Engineer: This site on HmoA, a heme-degrading monooxygenase from Pseudonocardiaceae, mixes aromatic side chains with arginines. How does an antibody Fv cover the oily surface while accommodating those charges?

The target is: MDQNAGQDDGVTFINIFEIAREDVETFKVGWQQLAAIMAAAAGFRGAQLHEAVNDEARFQLVNIARWDSEQAWRDASTNPAMREAATRFGSDPSAPRPAQFPGLYRPTVAFTPES

The starting antibody is: VH: QVQLVQSGAEVKKPGASVKVSCKASGYSFWLYYIHWVRQAPGQGLEWVGWIDPLMGKTFYAQKFRGRVTMTRDTSISTAYMELSRLRSDDTAVYYCARFDFFFGSDNFDYWGRGTLVTVSS VL: QAVLTQPPSVSGAPGQRVTISCTGSSSKIGGGYNVHWYQQLPGTAPKLLIYGNNQRPSGVPDRFSGSKSGTSASLAITGLQAEDEADYYCQSSDPSQEAAVFGGGTQLTVL

The predicted pose of the binder on its target:
Amino acid sequence: MDQNAGQDDGVTFINIFEIAREDVETFKVGWQQLAAIMAAAAGFRGAQLHEAVNDEARFQLVNIARWDSEQAWRDASTNPAMREAATRFGSDPSAPRPAQFPGLYRPTVAFTPES
Amino acid sequence: QVQLVQSGAEVKKPGASVKVSCKASGYSFWLYYIHWVRQAPGQGLEWVGWIDPLMGKTFYAQKFRGRVTMTRDTSISTAYMELSRLRSDDTAVYYCARFDFFFGSDNFDYWGRGTLVTVSS
Amino acid sequence: QAVLTQPPSVSGAPGQRVTISCTGSSSKIGGGYNVHWYQQLPGTAPKLLIYGNNQRPSGVPDRFSGSKSGTSASLAITGLQAEDEADYYCQSSDPSQEAAVFGGGTQLTVL
């Protein structure tokens, strides 16, 4: 076993959006602007916004992001530049403001394909 | 359902201290800041400060610095506000409220019912 | 020193429309910061009524609406009902100051 047996899997931030289908494209533009700031934060491992494959899903957008730790996520989310950008995004009267259901998770049980 | 359940009313003499509790349920307690807001009889809302339950970091309004201490116990999802050297003008209802900061929301989406603290000689 | 100014009282008859203003300095409302509104019924805790200038949380009737223009925000209540008799507060936050700012409150009387 090389380097360390207790490899740090980090944490997963998941935010689920209840958003009207016609608002999805506008929201993605705003999300991308905020994600660019987030991408410069210490401990960021990546994020991907997922779009429902059709309009039947109640939650049309899901963000899944990976971070080194809870603290890295908190530090990034309370960073003044991030907060100012998020405030400007939230102040745009044309921007959609969907209901959100955020959470922070650790990886646990996993299955991988058999080889 | 999100709920913030606060401790019961307190009667104190000037110079004493009071510690108010706020037990959170229905969400991940550490995910959101808890703010404390008070309201003197017949008066408006006055912001006291906040605590980050994840990190334990606090920030207090200047008026209360040196007299207020905010703490939390994550094992029971409870935030606390302690106010010392009480004066009669500290008589107020003290509210805890959950602060939603996601996507620049910056609002108080759930409130406790309040704790009346009466300071009388 | 940031101040959000509300009229101390407004009144209306059942079924009428009333508005409540919230005016701040250019460094707060005029600087692009959101305004939120809370309803405080007699003897109860405040409840979030409008957030993000004009958004209604689930369960808030559409006769409550909010708007913002320049340094001023407004809460409008149409179809006024007796149970709307309450105190209404506006609130804004400046992320760079880490503090919340409340207006002085407006007492709504339903005649």

Analyst: We can compare mutants with the parent, meaning the best design so far. All structures and shifts in binding here come from computation, not measurement. HC and LC mark the antibody's heavy and light chains, and residues with neither label belong to the target. Numbering is sequential along each chain.

Engineer: What does LC E98W do in CDR-L3?

Analyst: Predicted affinity is higher, and this mutant becomes the parent. The glutamate has no stable partner, whereas tryptophan lies against the helical residues T78 and R83. The backbones of LC P95 and LC S96 also gain hydrogen bonds to R83. Together these seem to outweigh losing the HC D106 salt bridge to R83 and the LC N54 hydrogen bond to R97.

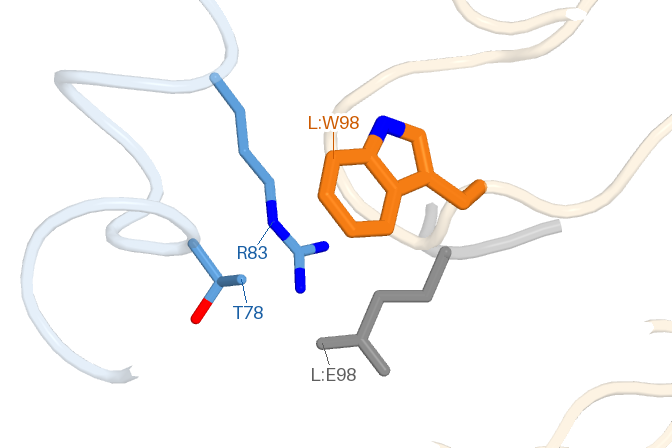
LC E98W beside T78 and R83, with the old side chain gray, the new one orange and target residues blue. Dashes in these pictures mark polar contacts in a single prediction; the text goes by what most predictions agree on, which may be fewer bonds.

Engineer: And HC L31Y, in CDR-H1?

Analyst: Predicted binding is reduced, so leucine stays. It touches W73 and hydrogen-bonds to R74 through its backbone. Tyrosine keeps W73 and reaches P102, G103 and L104, bonding to the L104 backbone. However, the R74 bond disappears, as do contacts elsewhere with F13, T87 and S91. The larger ring may shift how the antibody sits.

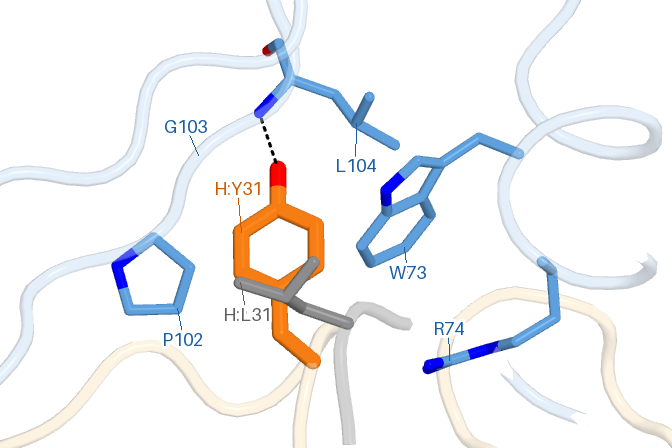
HC L31Y with W73, R74 and P102 through L104.

Engineer: What about HC L31E?

Analyst: This mutant is expected to be a much weaker binder. It has no reliable bound model, so its contacts are unknown. A carboxylate is plausibly a poor substitute for leucine against the W73 ring.

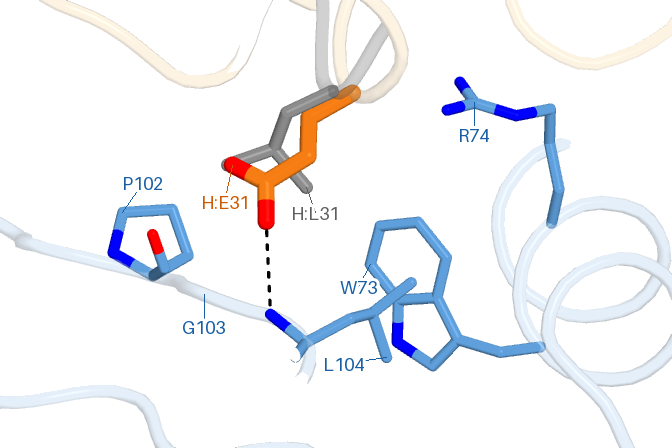
HC L31E near W73, R74 and P102 through L104.

Engineer: How does LC W98D fare?

Analyst: Predicted affinity is lower, and tryptophan is kept. Aspartate gives up the packing against T78 and R83 and finds no lasting contact, although HC D106 regains its salt bridge. Both acids fare worse here than tryptophan, suggesting that covering R83 matters more than placing an opposite charge nearby.

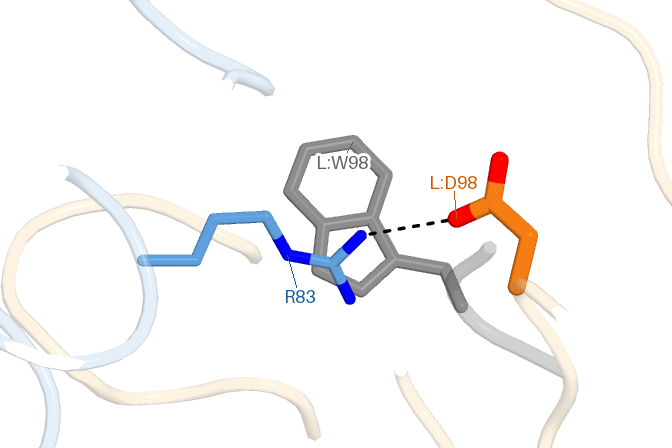
LC W98D beside R83, with the old binder overlaid on the new pose.

Engineer: What happens with HC D52Y, in CDR-H2?

Analyst: It is predicted to be severely damaging. The parent's aspartate rests against R74 and forms a salt bridge with it. The mutant cannot be placed with confidence, but tyrosine removes the charge and adds bulk, and either could disrupt that pairing.

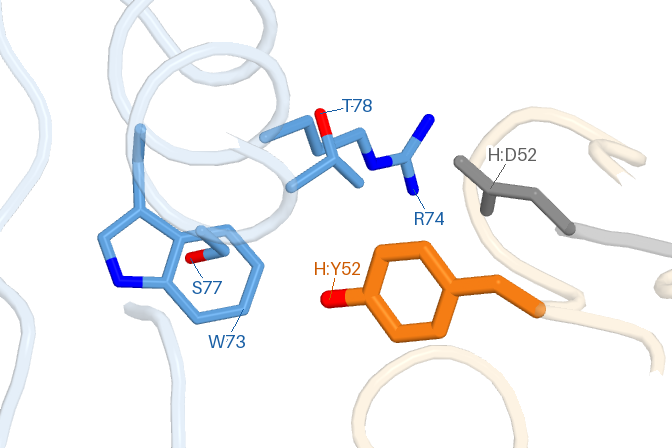
HC D52Y among W73, R74, S77 and T78.

Engineer: Suppose HC L31E is paired with HC F102M, in CDR-H3?

Analyst: Predicted binding is greatly reduced, with no dependable complex to inspect. In the parent both residues touch W73, and HC F102 also meets F13, Q100 and P102 on the target's strands. HC L31E is already very unfavorable alone, so we cannot tell what methionine contributes.

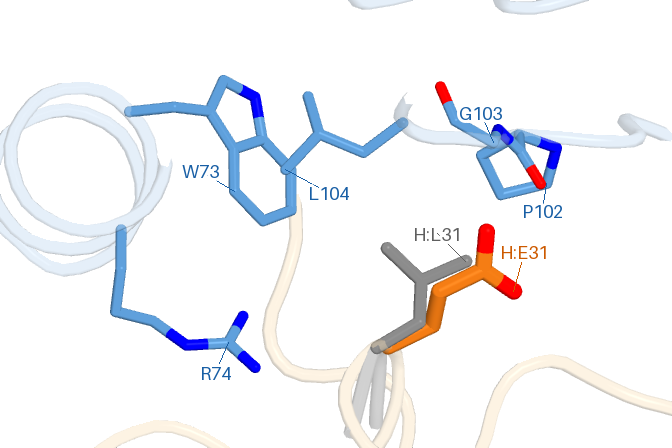
HC L31E overlaid on the parent's pose, near W73, R74 and P102 through L104.

Engineer: What about HC D106E in CDR-H3 with LC N54Y in CDR-L2?

Analyst: The pair is predicted to be advantageous, and both replacements enter the parent. LC N54 only grazes R97, while the tyrosine rests on P93 in a target loop. HC D106 hydrogen-bonds to T87, whereas the longer glutamate just brushes R83 and T87. Elsewhere, HC S28 and HC Y32 engage P102 and HC L54 reaches W73, as some LC contacts with T87, G90 and S91 fade. Aromatic rings often pack well against proline, but neither replacement is isolated.

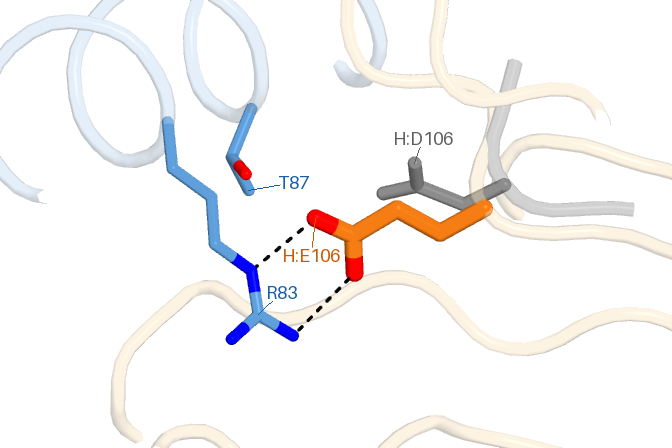
HC D106E alongside R83 and T87.

Engineer: And HC D52Q with HC F101W?

Analyst: Predicted affinity is far lower, and the binding geometry is uncertain. Neutral glutamine cannot keep the salt bridge to R74. HC F101, in CDR-H3, lightly touches R74 and S77, where tryptophan might crowd the helix. Losing the acid would fit the HC D52Y result, though either replacement could be responsible.

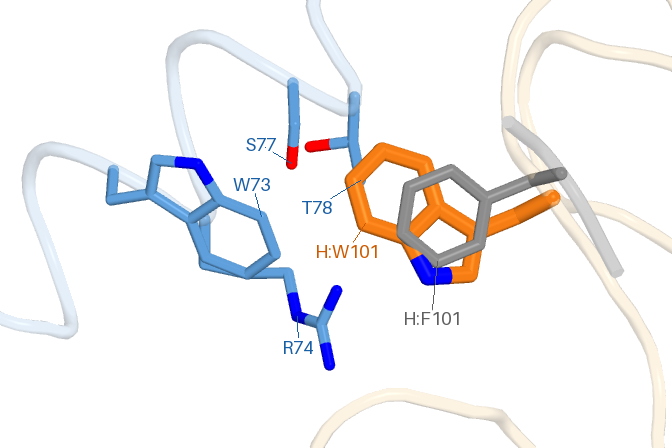
HC F101W superimposed on the parent's pose, with W73, R74, S77 and T78.

Engineer: How about HC F103I with LC G32V?

Analyst: Expect a much weaker binder, for which no convincing pose emerges. HC F103 extends from CDR-H3 into a largely hydrophobic pocket formed by F17, F27, W31, L34, F89 and Q100. Isoleucine is also oily, but its shorter, branched shape may leave space unfilled. LC G32 skims T87 from CDR-L1, and valine could separately strain that loop.

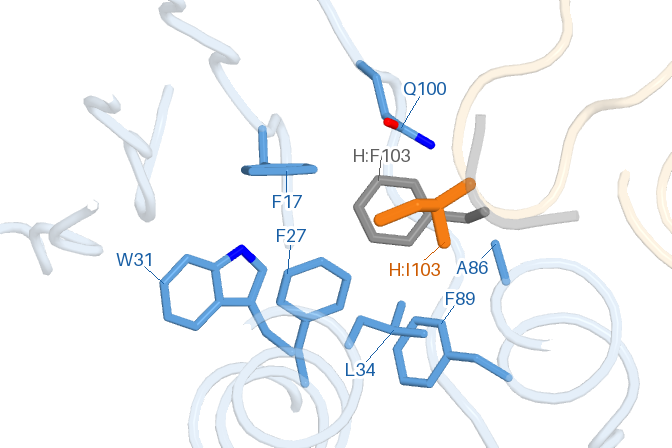
HC F103I surrounded by F17, F27, W31, L34, A86, F89 and Q100.

Engineer: What do LC N34H and LC Q55E do together?

Analyst: Predicted binding is reduced. In CDR-L1, histidine turns glancing contacts into packing against G90 and a hydrogen bond to S91. In CDR-L2, glutamate lies against R97 as glutamine does, without forming a salt bridge. These local contacts do not explain the decline. Farther away, HC S28 and HC Y32 lose P102, and HC W30 replaces HC L54 against L104.

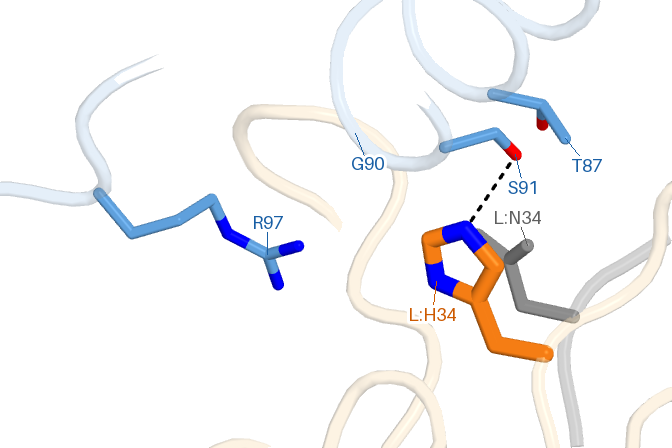
LC N34H with T87, G90, S91 and R97.

Engineer: And HC F102S with LC Y33D?

Analyst: That combination is predicted to be highly damaging, leaving no trustworthy bound structure. Serine is small and polar, so it probably cannot replace the phenyl ring against W73, Q100 and P102. LC Y33 has no persistent target contact in this parent, but aspartate could still disturb CDR-L1.

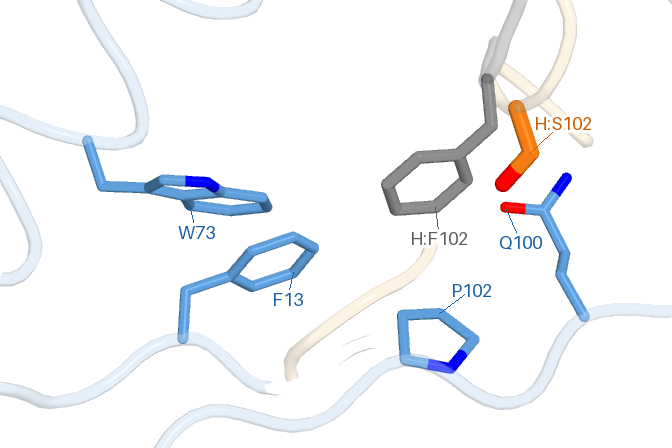
HC F102S overlaid on the parent's pose, beside F13, W73, Q100 and P102.

Engineer: What about LC Y51F in the framework with LC Q97S in CDR-L3?

Analyst: Predicted binding is improved, and this mutant becomes the parent. The tyrosine makes only marginal contact with R97, while phenylalanine, lacking the hydroxyl, settles against it. Serine brushes R83, where glutamine has no regular partner. LC N34 also gains a hydrogen bond to the T87 backbone, and HC L54 loses L104. Closer packing against arginine may help, but the gain belongs to the pair.

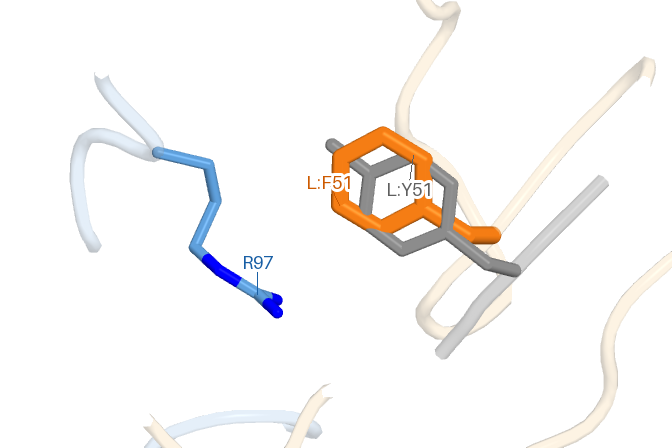
LC Y51F next to the target's R97.

Engineer: How does HC W30T with LC W98K compare?

Analyst: Predicted affinity is much lower, and the mutant's contacts cannot be assigned. HC W30, in CDR-H1, bonds to R74 through its backbone, which threonine could also do. LC W98 covers T78 and R83, so lysine would remove a broad ring and bring positive charge near an arginine.

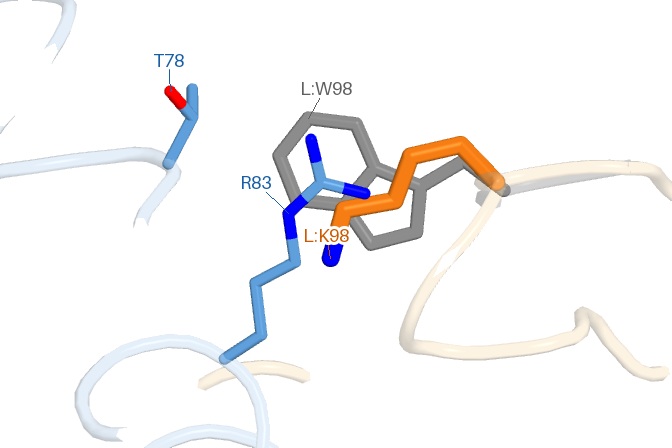
LC W98K placed on the parent's pose, with T78 and R83.

Engineer: What about HC G104I and HC E106H, both in CDR-H3?

Analyst: Predicted binding is sharply reduced, with no credible bound arrangement. The glycine sits close to A86, T87, G90 and R97, where isoleucine may not fit. Histidine could also forfeit the glutamate's hydrogen bond to T87 in this parent. The two effects cannot be separated.

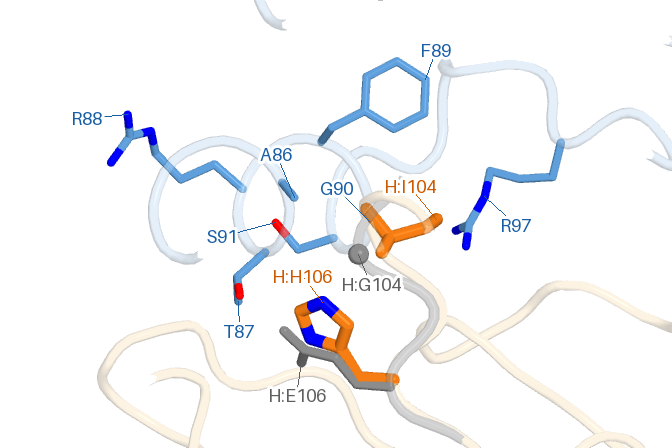
HC G104I and HC E106H overlaid on the parent's pose, near A86 through S91 and R97.

Engineer: And HC W30T with HC M55N?

Analyst: Predicted binding is essentially unchanged, so the parent stays. Threonine preserves the backbone hydrogen bond to R74. In CDR-H2, methionine lies against Q71 and R74, while asparagine only grazes them. Since HC W30T is tolerated here, LC W98K looks the likelier cause of the large loss when those two are paired.

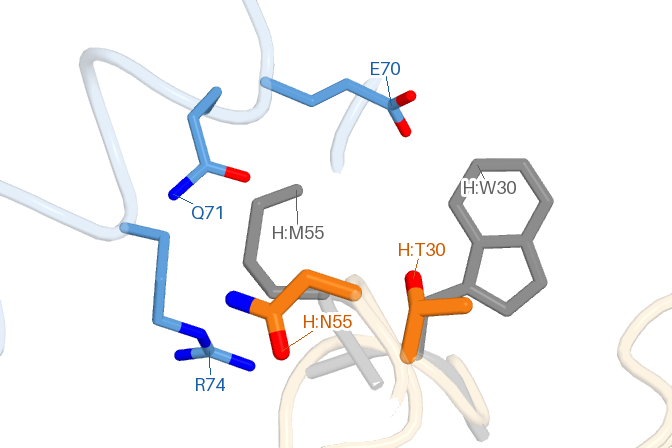
HC M55N and HC W30T with E70, Q71 and R74.

Engineer: Which design comes out best overall?

Analyst: The one carrying HC D106E with LC Y51F, LC N54Y, LC Q97S and LC E98W. Its predicted affinity is far higher than the starting antibody's, and its interface is modelled with confidence.

Its sequence is: VH: QVQLVQSGAEVKKPGASVKVSCKASGYSFWLYYIHWVRQAPGQGLEWVGWIDPLMGKTFYAQKFRGRVTMTRDTSISTAYMELSRLRSDDTAVYYCARFDFFFGSENFDYWGRGTLVTVSS VL: QAVLTQPPSVSGAPGQRVTISCTGSSSKIGGGYNVHWYQQLPGTAPKLLIFGNYQRPSGVPDRFSGSKSGTSASLAITGLQAEDEADYYCQSSDPSSWAAVFGGGTQLTVL

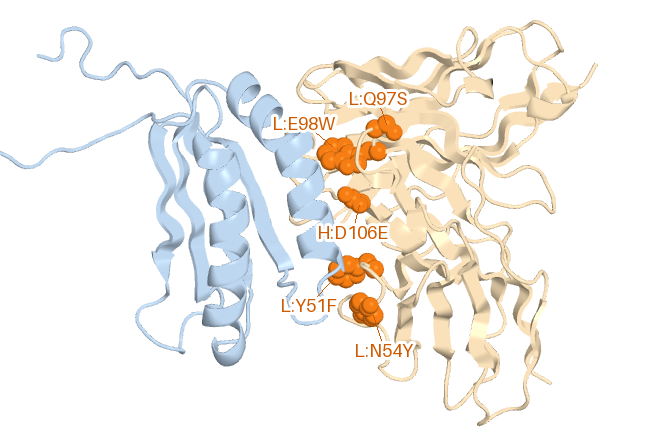
The whole final complex, with the target pale blue, the binder pale orange and side chains that differ from the start as orange spheres.

Engineer: So what does this target want from a binder?

Analyst: The predictions favor an aromatic core, with HC F103 in the hydrophobic pocket and HC F102 against F13, W73, Q100 and P102, although both are replaced only in double mutants. Beside them, HC L31 suits a medium-sized nonpolar side chain better than tyrosine or glutamate.

The arginines appear to need different partners. R74 favors the small acid HC D52, while R83 favors the broad ring of LC W98 over either acid. The preferred design also sets LC F51 against R97 and LC Y54 against P93, and HC E106 hydrogen-bonds to T87, each supported by a paired replacement.

HC positions 30 and 55 look more permissive, accepting smaller polar residues together. The predictions argue against charge at HC position 31 or LC position 98, and against losing the acid at HC position 52. More tentatively, avoid shrinking HC F102 or HC F103, or adding bulk at HC G104.